The target is a helix-turn-helix domain protein from Vibrio. Its site is a patch of helices and adjoining loops, mixing hydrophobic and polar side chains, and the binder is an antibody Fv. All structures and binding effects described here are computed predictions, not laboratory measurements.

Target sequence: MKTNEHEQQSEPLYISDEQIRDLLDISQPTLWRLTKNGGLPESISGMRGKRPYAKFKAWAIERGMMTATQFLRL

Starting Fv: VH: EVQLVESGGGLVQPGGSLRLSCAASGFNFSSFIMNWVRQAPGKGLEWVGQIYTQDGITTTHYAESVKGRFTISRDDSKNSLYLQMNSLKTEDTAVYYCARSKVLNKSLNYWGQGTTVTVSS VL: DIVMTQTPLSLSVTPGQPASISCKSSQSLVNYNDIIILNWVLQKPGQSPQRLIYEASTRASGVPDRFSGSGSGTDFTLKISRVEAEDVGVYYCMQSLSLITFGQGTKLEIK

Here is the predicted structure of the unmutated complex.
Amino acid sequence: MKTNEHEQQSEPLYISDEQIRDLLDISQPTLWRLTKNGGLPESISGMRGKRPYAKFKAWAIERGMMTATQFLRL
Amino acid sequence: EVQLVESGGGLVQPGGSLRLSCAASGFNFSSFIMNWVRQAPGKGLEWVGQIYTQDGITTTHYAESVKGRFTISRDDSKNSLYLQMNSLKTEDTAVYYCARSKVLNKSLNYWGQGTTVTVSS
Amino acid sequence: DIVMTQTPLSLSVTPGQPASISCKSSQSLVNYNDIIILNWVLQKPGQSPQRLIYEASTRASGVPDRFSGSGSGTDFTLKISRVEAEDVGVYYCMQSLSLITFGQGTKLEIK
């Protein structure tokens, strides 16, 4: 009952490293390691710590780190 | 701010029953794995069980010491977690904490203040 | 069940001196995504437990840098470089890879 879902808006274009760390409860070194060796979509060139939201979502679901239902509740 | 507030503790005789509640606020309750952890007087922490919902399916797990006697439930519309304790034994005497973890990372990243259950004849 | 074994179970430390606590797991704590699912929890006197370290070595927000965690696989260590009076309490290692289990706890006291 914490939320009223009145925000039927388009998905964000970007997600920050901080947001990813919070969602996955991981450290920054783990985020960098997952980027280098785990397929986590890279930061956008010239936009430090910002990543493509749609690619992150697809990756997180494919890796079993989040479910599609969790993203609908965001 | 995240808040978890346990209630319903008290004195009960062996063989009795008691129902604990944990009221949650400050986060999207339905997206978290919720846990009960207990601590007997002068003893360490002992995990009691957990409950989570994934793709519309609710799953519970219990420590062997409470399986069959305790039931964990939740009401997402009320942001509330429950622990129904039946067939209580003196060794169930403890402070009971609720604690949350992420769906895919089961680290307990926030704990309530605890509620005390005393099982004594 | 993954068994967590802590040593020592009690420490008495002079302020300013280091402390070290060992935790051993009966199985590797590395998950599918190569993340170590090992945590350290501190329970100060009269308080509820709080997360101190996660991923074996990452300090939770607000934790002083005198606390450090290390280890991999099945063998983990928590170190306090210089113990202060506010560090008293019981320290637990905790795995959350397969359900949740805690070590026995290590009580830290000031001498």

Numbering runs sequentially along each chain, without an antibody scheme. In the starting model, CDR-H3 lies against target Leu24, Asp25 and Met65, and light-chain Arg51 forms a salt bridge with that aspartate. The light chain also covers target Ile26, Ser27, Thr30 and Arg33, while CDR-H1 and CDR-H2 reach target Thr67, Thr69 and Arg73. Each mutant is built on the current lead, initially this Fv, and compared with it.

Light-chain Glu55Met replaces a CDR-L2 glutamate that rests against target Ile26 and hydrogen-bonds to target Ser27 and Thr30, including the serine's backbone. Predicted binding is weakened relative to the current lead. The mutant cannot be placed reliably on the target, so its contacts are unknown, but methionine presumably cannot stand in for a carboxylate as a hydrogen-bond acceptor.

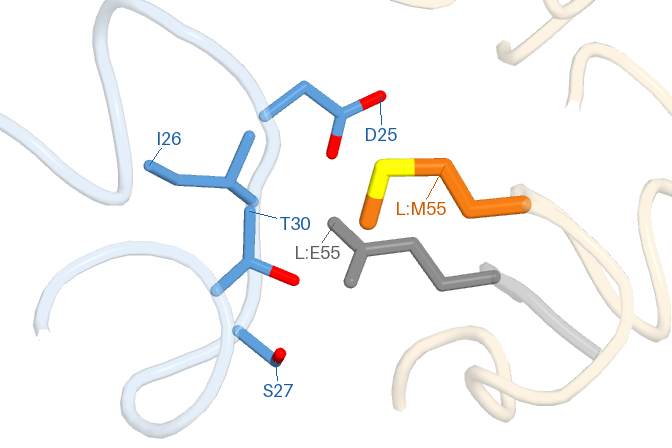
Light-chain Glu55Met, with the old side chain in gray, the new one in orange, and target Asp25, Ile26, Ser27 and Thr30 in blue. Each close-up shows one of several predicted models, with close polar atoms joined by dashes; the text follows the consensus of the predictions, so the two can differ.

Light-chain Glu55Asp shortens that same partner of target Ser27 and Thr30 while keeping its charge. Computed affinity is reduced. Again there is no dependable model of the complex. Taken with methionine, this suggests that the position needs both a carboxylate and the reach to deliver it.

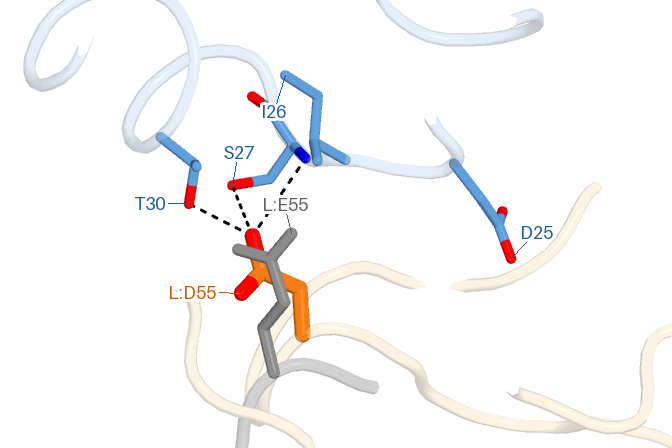
Light-chain Glu55Asp beside target Asp25, Ile26, Ser27 and Thr30.

Heavy-chain Ser31His changes a CDR-H1 serine that only grazes target Gln70 and Arg73. Swapping in histidine is predicted to make a far stronger binder, and this mutant becomes the current lead. The ring lies against target Gln70, and the residue hydrogen-bonds to its backbone, probably bridging a gap that serine cannot. Among other shifts, heavy-chain Tyr52 gains a hydrogen bond to the same glutamine, while light-chain Asn33 lets go of target Arg63 and Met65.

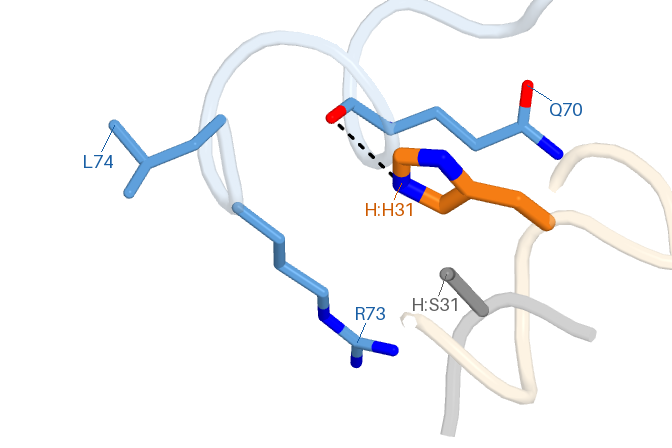
Heavy-chain Ser31His with target Gln70, Arg73 and Leu74.

Heavy-chain Asp55Asn neutralizes a CDR-H2 residue that sits against target Thr67. In this mutant, the modelled interaction is strongly disfavoured. The asparagine just brushes target Thr69, and heavy-chain Ser30 and Tyr52 lose their hydrogen bonds to target Arg73 and Gln70. Since the shape hardly changes, charge may be what matters, although the aspartate shows no salt bridge to the target.

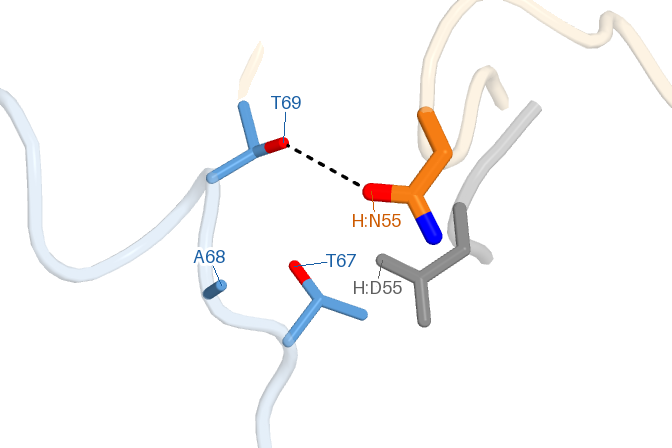
Heavy-chain Asp55Asn near target Thr67, Ala68 and Thr69.

Heavy-chain Asn109Gly removes a CDR-H3 side chain that leans on target Asp25 and hydrogen-bonds to it. Once glycine is introduced, the predicted interaction weakens sharply. No trustworthy pose emerges. Losing the contact with the aspartate is a plausible cause, and glycine may also loosen the loop.

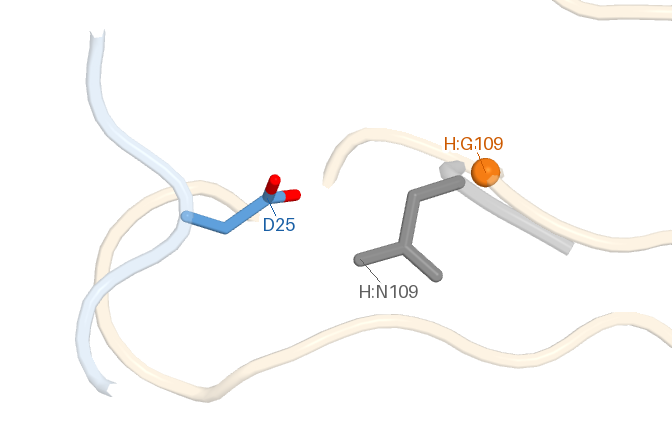
Heavy-chain Asn109Gly next to target Asp25.

Heavy-chain His31Tyr exchanges the ring that contacts target Gln70 and bonds to its backbone for a larger one. Binding is predicted to be much weaker than in the current lead. Tyrosine still lies against the glutamine, but the backbone hydrogen bond is gone, as is the bond from heavy-chain Tyr52. An aromatic ring alone seems insufficient without histidine's well-placed nitrogens.

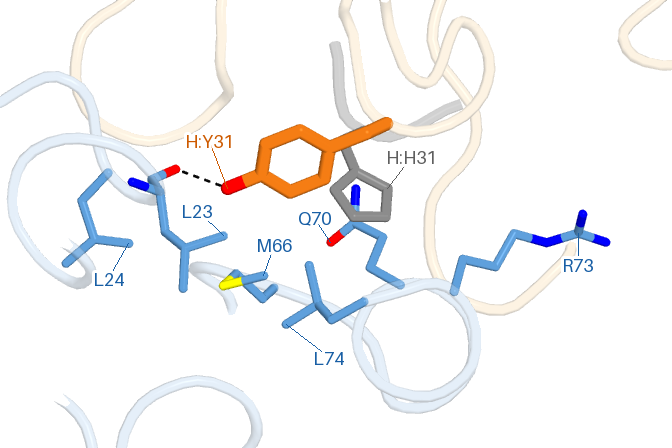
Heavy-chain His31Tyr among target Leu23, Leu24, Met66, Gln70, Arg73 and Leu74.

Light-chain Asp34Tyr alters a CDR-L1 residue that, in the current lead, makes only glancing contact with target Arg33. Predicted affinity is essentially unchanged, and the mutation is not kept. The tyrosine hydrogen-bonds to that arginine through its own backbone, which requires no particular side chain. The salt bridge that the aspartate makes with it in the starting model therefore looks dispensable.

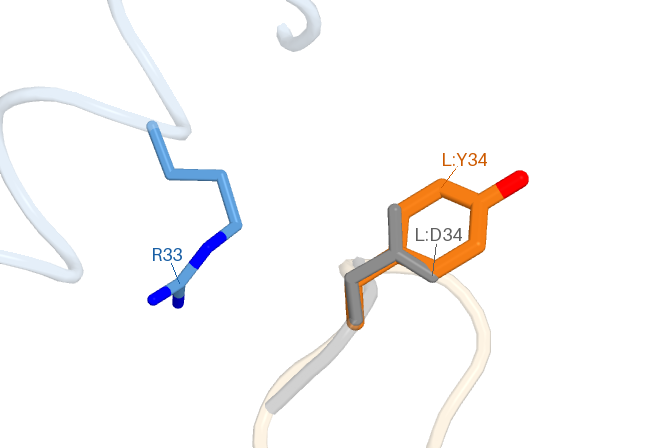
Light-chain Asp34Tyr alongside target Arg33.

Heavy-chain Ser107Arg puts a long, positive side chain in CDR-H3 where serine skims target Asp25. The swap is expected to leave a far weaker binder. Arginine does form a salt bridge with the aspartate and a hydrogen bond to its backbone, but heavy-chain Lys102 comes off target Leu24 and heavy-chain Ser30 loses its bond to target Arg73. With a lysine and an arginine already around the aspartate, another bulky cation may crowd the site.

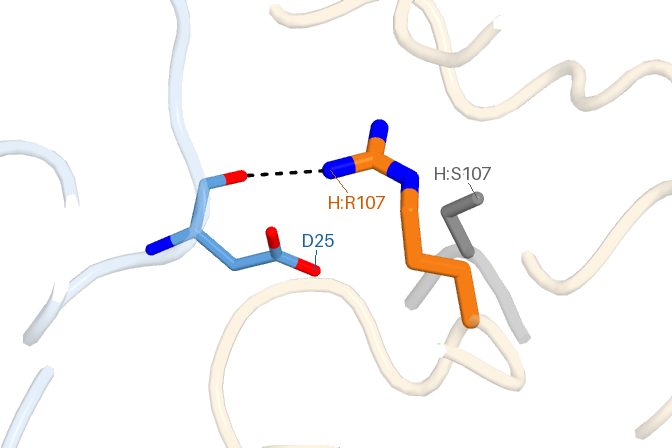
Heavy-chain Ser107Arg with target Asp25.

Light-chain Ile35Gln makes a polar residue of the CDR-L1 isoleucine resting on target Thr30. With this mutation, the computed interaction is heavily disfavoured. Glutamine still touches the threonine, so the local contacts do not explain the drop. A branched hydrophobic side chain may fit better here, and the loss of hydrogen bonds from heavy-chain Ser30 and Tyr52 hints at a wider shift.

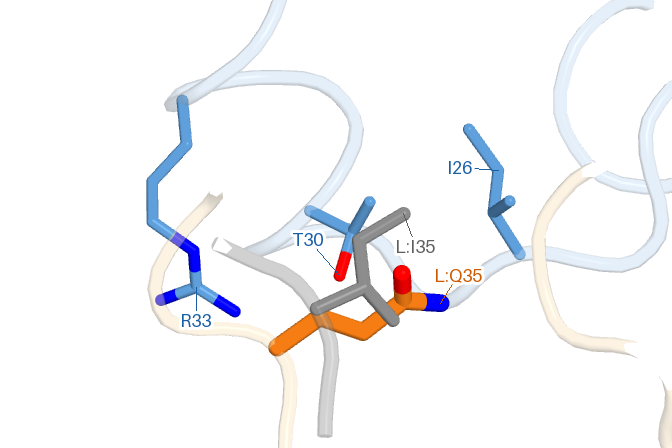
Light-chain Ile35Gln beside target Ile26, Thr30 and Arg33.

Heavy-chain Asn105Lys replaces a CDR-H3 asparagine that hydrogen-bonds to the backbone of target Asp25. Once lysine is in place, the modelled interaction weakens greatly. The mutant's pose is too uncertain to read contacts from. A short amide probably suits this close approach to the backbone better than a long cation does, even beside an acidic residue.

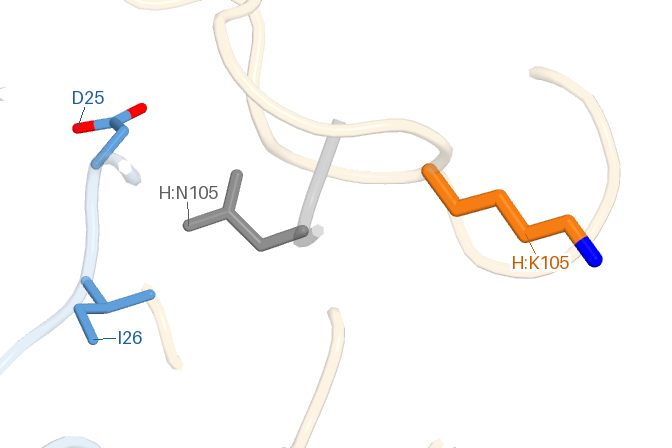
Heavy-chain Asn105Lys laid onto the current lead's pose, with target Asp25 and Ile26.

Heavy-chain Ser30Asp adds a negative charge where the CDR-H1 serine hydrogen-bonds to target Arg73. Predicted binding improves, and the mutant takes over as the current lead. The aspartate forms a salt bridge with the arginine, and its backbone hydrogen-bonds to target Gln70. Heavy-chain Asn28 also picks up the arginine's backbone. Charge complementarity probably helps seat the loop against the target's C-terminal end.

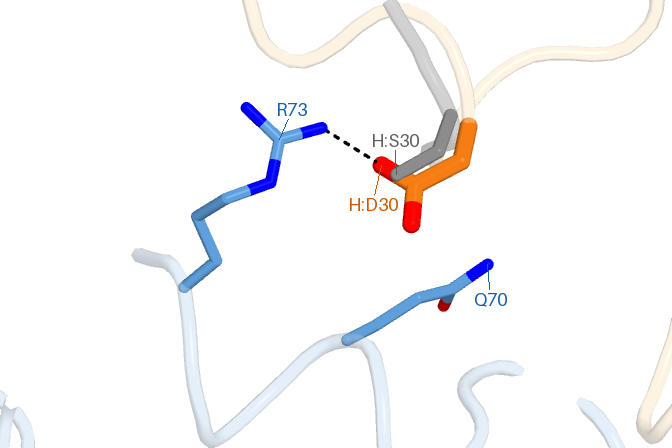
Heavy-chain Ser30Asp with target Gln70 and Arg73.

Heavy-chain His31Asn substitutes a small amide for the histidine, which now bonds to the backbones of target Gln70 and Arg73. Computed affinity is greatly reduced. Asparagine stays against the glutamine and bonds to it through its own backbone, but does not reproduce histidine's bonds. Alongside serine and tyrosine, this suggests that size and hydrogen-bonding geometry must both match.

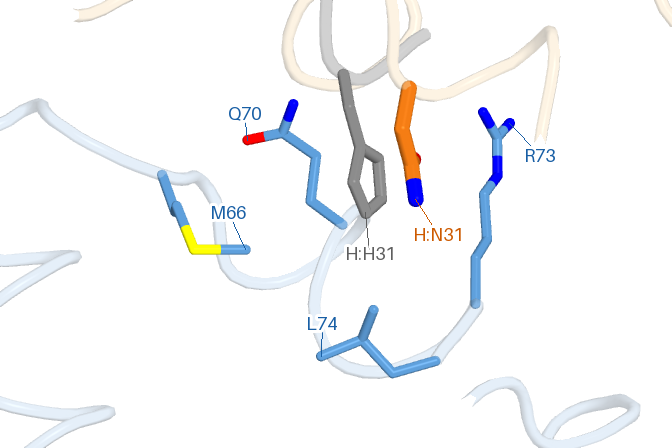
Heavy-chain His31Asn near target Met66, Gln70, Arg73 and Leu74.

Heavy-chain Lys102Gln changes a CDR-H3 lysine that runs along target Leu23, Leu24 and Asp25 and hydrogen-bonds to the first leucine's backbone. Swapping in glutamine is predicted to give a much weaker binder. The hydrogen bond and the contact with the aspartate survive, but packing against the leucines does not. Lysine's long aliphatic stem likely matters, and perhaps also its charge near the aspartate.

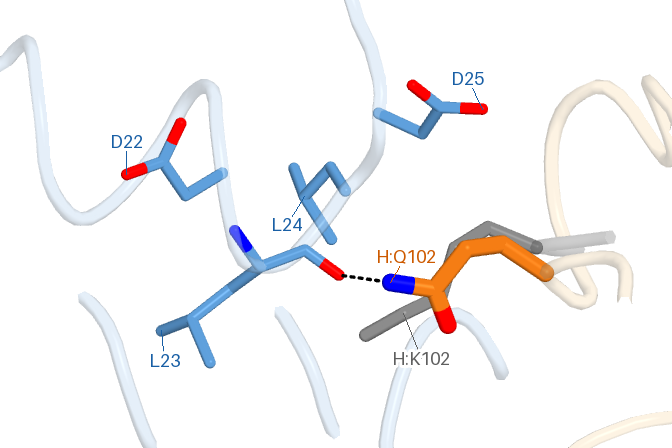
Heavy-chain Lys102Gln alongside target Asp22, Leu23, Leu24 and Asp25.

Light-chain Asn33Gln lengthens a CDR-L1 amide that touches target Leu34. In this mutant, the predicted interaction is practically unaffected, so the current lead stands. Glutamine meets the same leucine and nothing new, so the extra methylene apparently adds little.

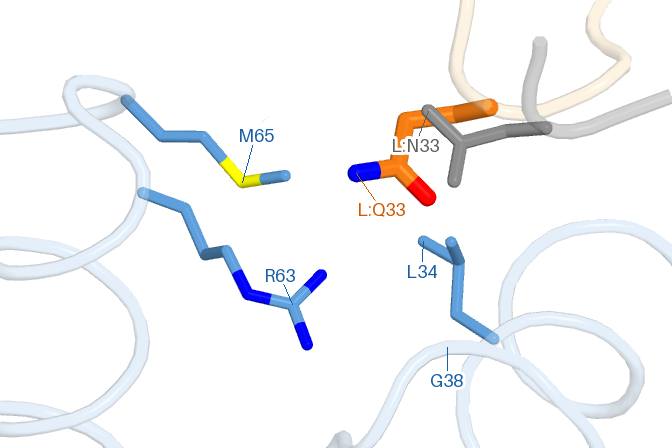
Light-chain Asn33Gln with target Leu34, Gly38, Arg63 and Met65.

Light-chain Asn33Tyr puts an aromatic ring in place of that asparagine beside target Leu34. Once tyrosine is introduced, the computed interaction strengthens, and this becomes the current lead. The ring keeps the leucine contact and extends to target Gly38 and Met65. A broad, flat side chain probably covers this largely nonpolar patch better than either amide.

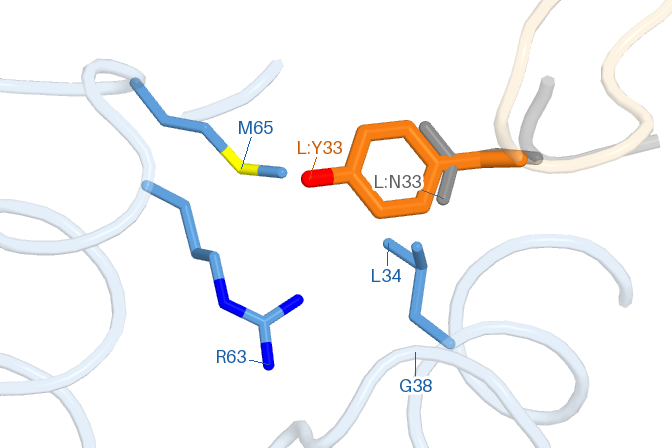
Light-chain Asn33Tyr with target Leu34, Gly38, Arg63 and Met65.

Heavy-chain Asn28Glu replaces a CDR-H1 asparagine that nestles against target Arg73, bonding to both its side chain and its backbone. Modelled binding is weakened relative to the current lead. Despite its complementary charge, glutamate scarcely reaches the arginine, and heavy-chain His31 loses contacts with target Arg73 and Leu74. A compact amide, able to both donate and accept hydrogen bonds, seems the better fit.

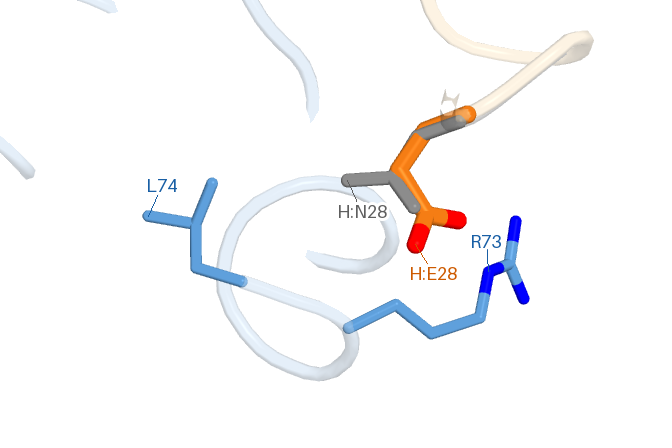
Heavy-chain Asn28Glu next to target Arg73 and Leu74.

Light-chain Asp34Leu places a hydrophobic residue where aspartate lightly brushes target Arg33. Expected affinity is about the same, and the aspartate stays. Leucine's contact with the arginine is just as marginal. With acidic, aromatic and aliphatic residues all faring alike, this side chain probably contributes little.

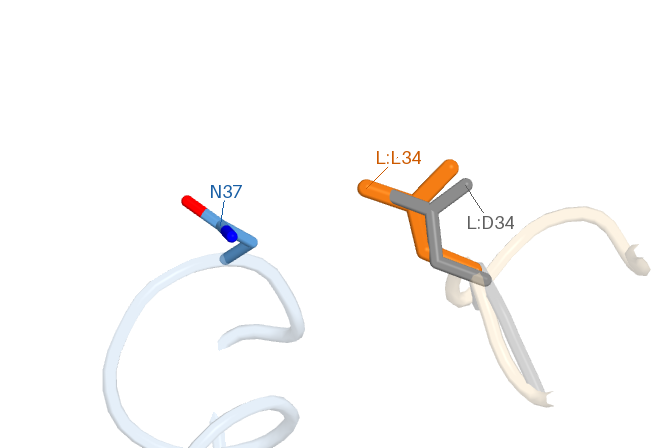
Light-chain Asp34Leu near target Asn37.

Heavy-chain Asp55Glu lengthens the CDR-H2 acid, which in the current lead only skirts target Thr67. The swap is predicted to leave a roughly equally good binder and is not carried forward. Glutamate settles more closely against the threonine, to no evident benefit. Together with the asparagine mutant, this points to charge mattering more than length here.

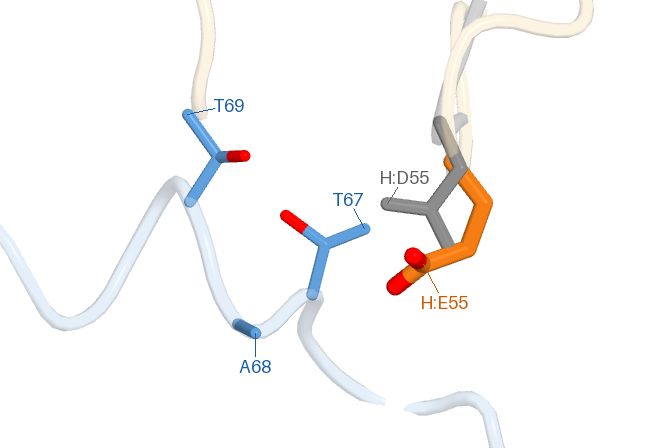
Heavy-chain Asp55Glu beside target Thr67, Ala68 and Thr69.

The best design of the series is heavy-chain Ser30Asp + heavy-chain Ser31His + light-chain Asn33Tyr. It is predicted to bind far better than the starting Fv, and its interface is modelled with confidence.

Final Fv: VH: EVQLVESGGGLVQPGGSLRLSCAASGFNFDHFIMNWVRQAPGKGLEWVGQIYTQDGITTTHYAESVKGRFTISRDDSKNSLYLQMNSLKTEDTAVYYCARSKVLNKSLNYWGQGTTVTVSS VL: DIVMTQTPLSLSVTPGQPASISCKSSQSLVNYYDIIILNWVLQKPGQSPQRLIYEASTRASGVPDRFSGSGSGTDFTLKISRVEAEDVGVYYCMQSLSLITFGQGTKLEIK

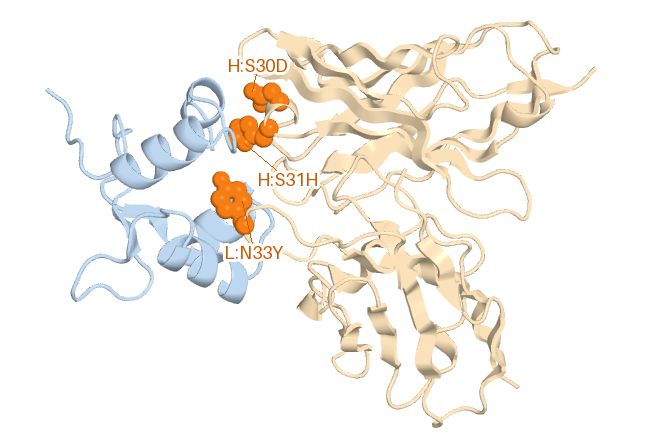
The whole final complex, with the target in pale blue, the binder in pale orange and the side chains that differ from the start as orange spheres.

The predictions favour a binder that surrounds target Asp25 with closely fitted side chains: amides at heavy-chain 105 and 109, a lysine at heavy-chain 102 that also lies along target Leu24, and the salt bridge from light-chain Arg51, a position left untested. At target Gln70 and Arg73, they favour histidine at heavy-chain 31, the largest single gain, supported by heavy-chain Asn28 and Asp30. That aspartate's salt bridge is absent from the final model, so its benefit may not depend on a fixed ion pair. Heavy-chain 55 prefers an acid of either length.

On the light chain, the predictions favour glutamate at 55 for target Ser27 and Thr30, hydrophobic isoleucine at 35 against the same threonine, and tyrosine at 33 across target Leu34, Gly38 and Met65, while light-chain 34 tolerates varied side chains. They argue against giving up hydrogen bonds to the target's backbone, and against adding a long charged residue merely because an opposite charge is nearby, as with lysine at heavy-chain 105, arginine at heavy-chain 107 or glutamate at heavy-chain 28.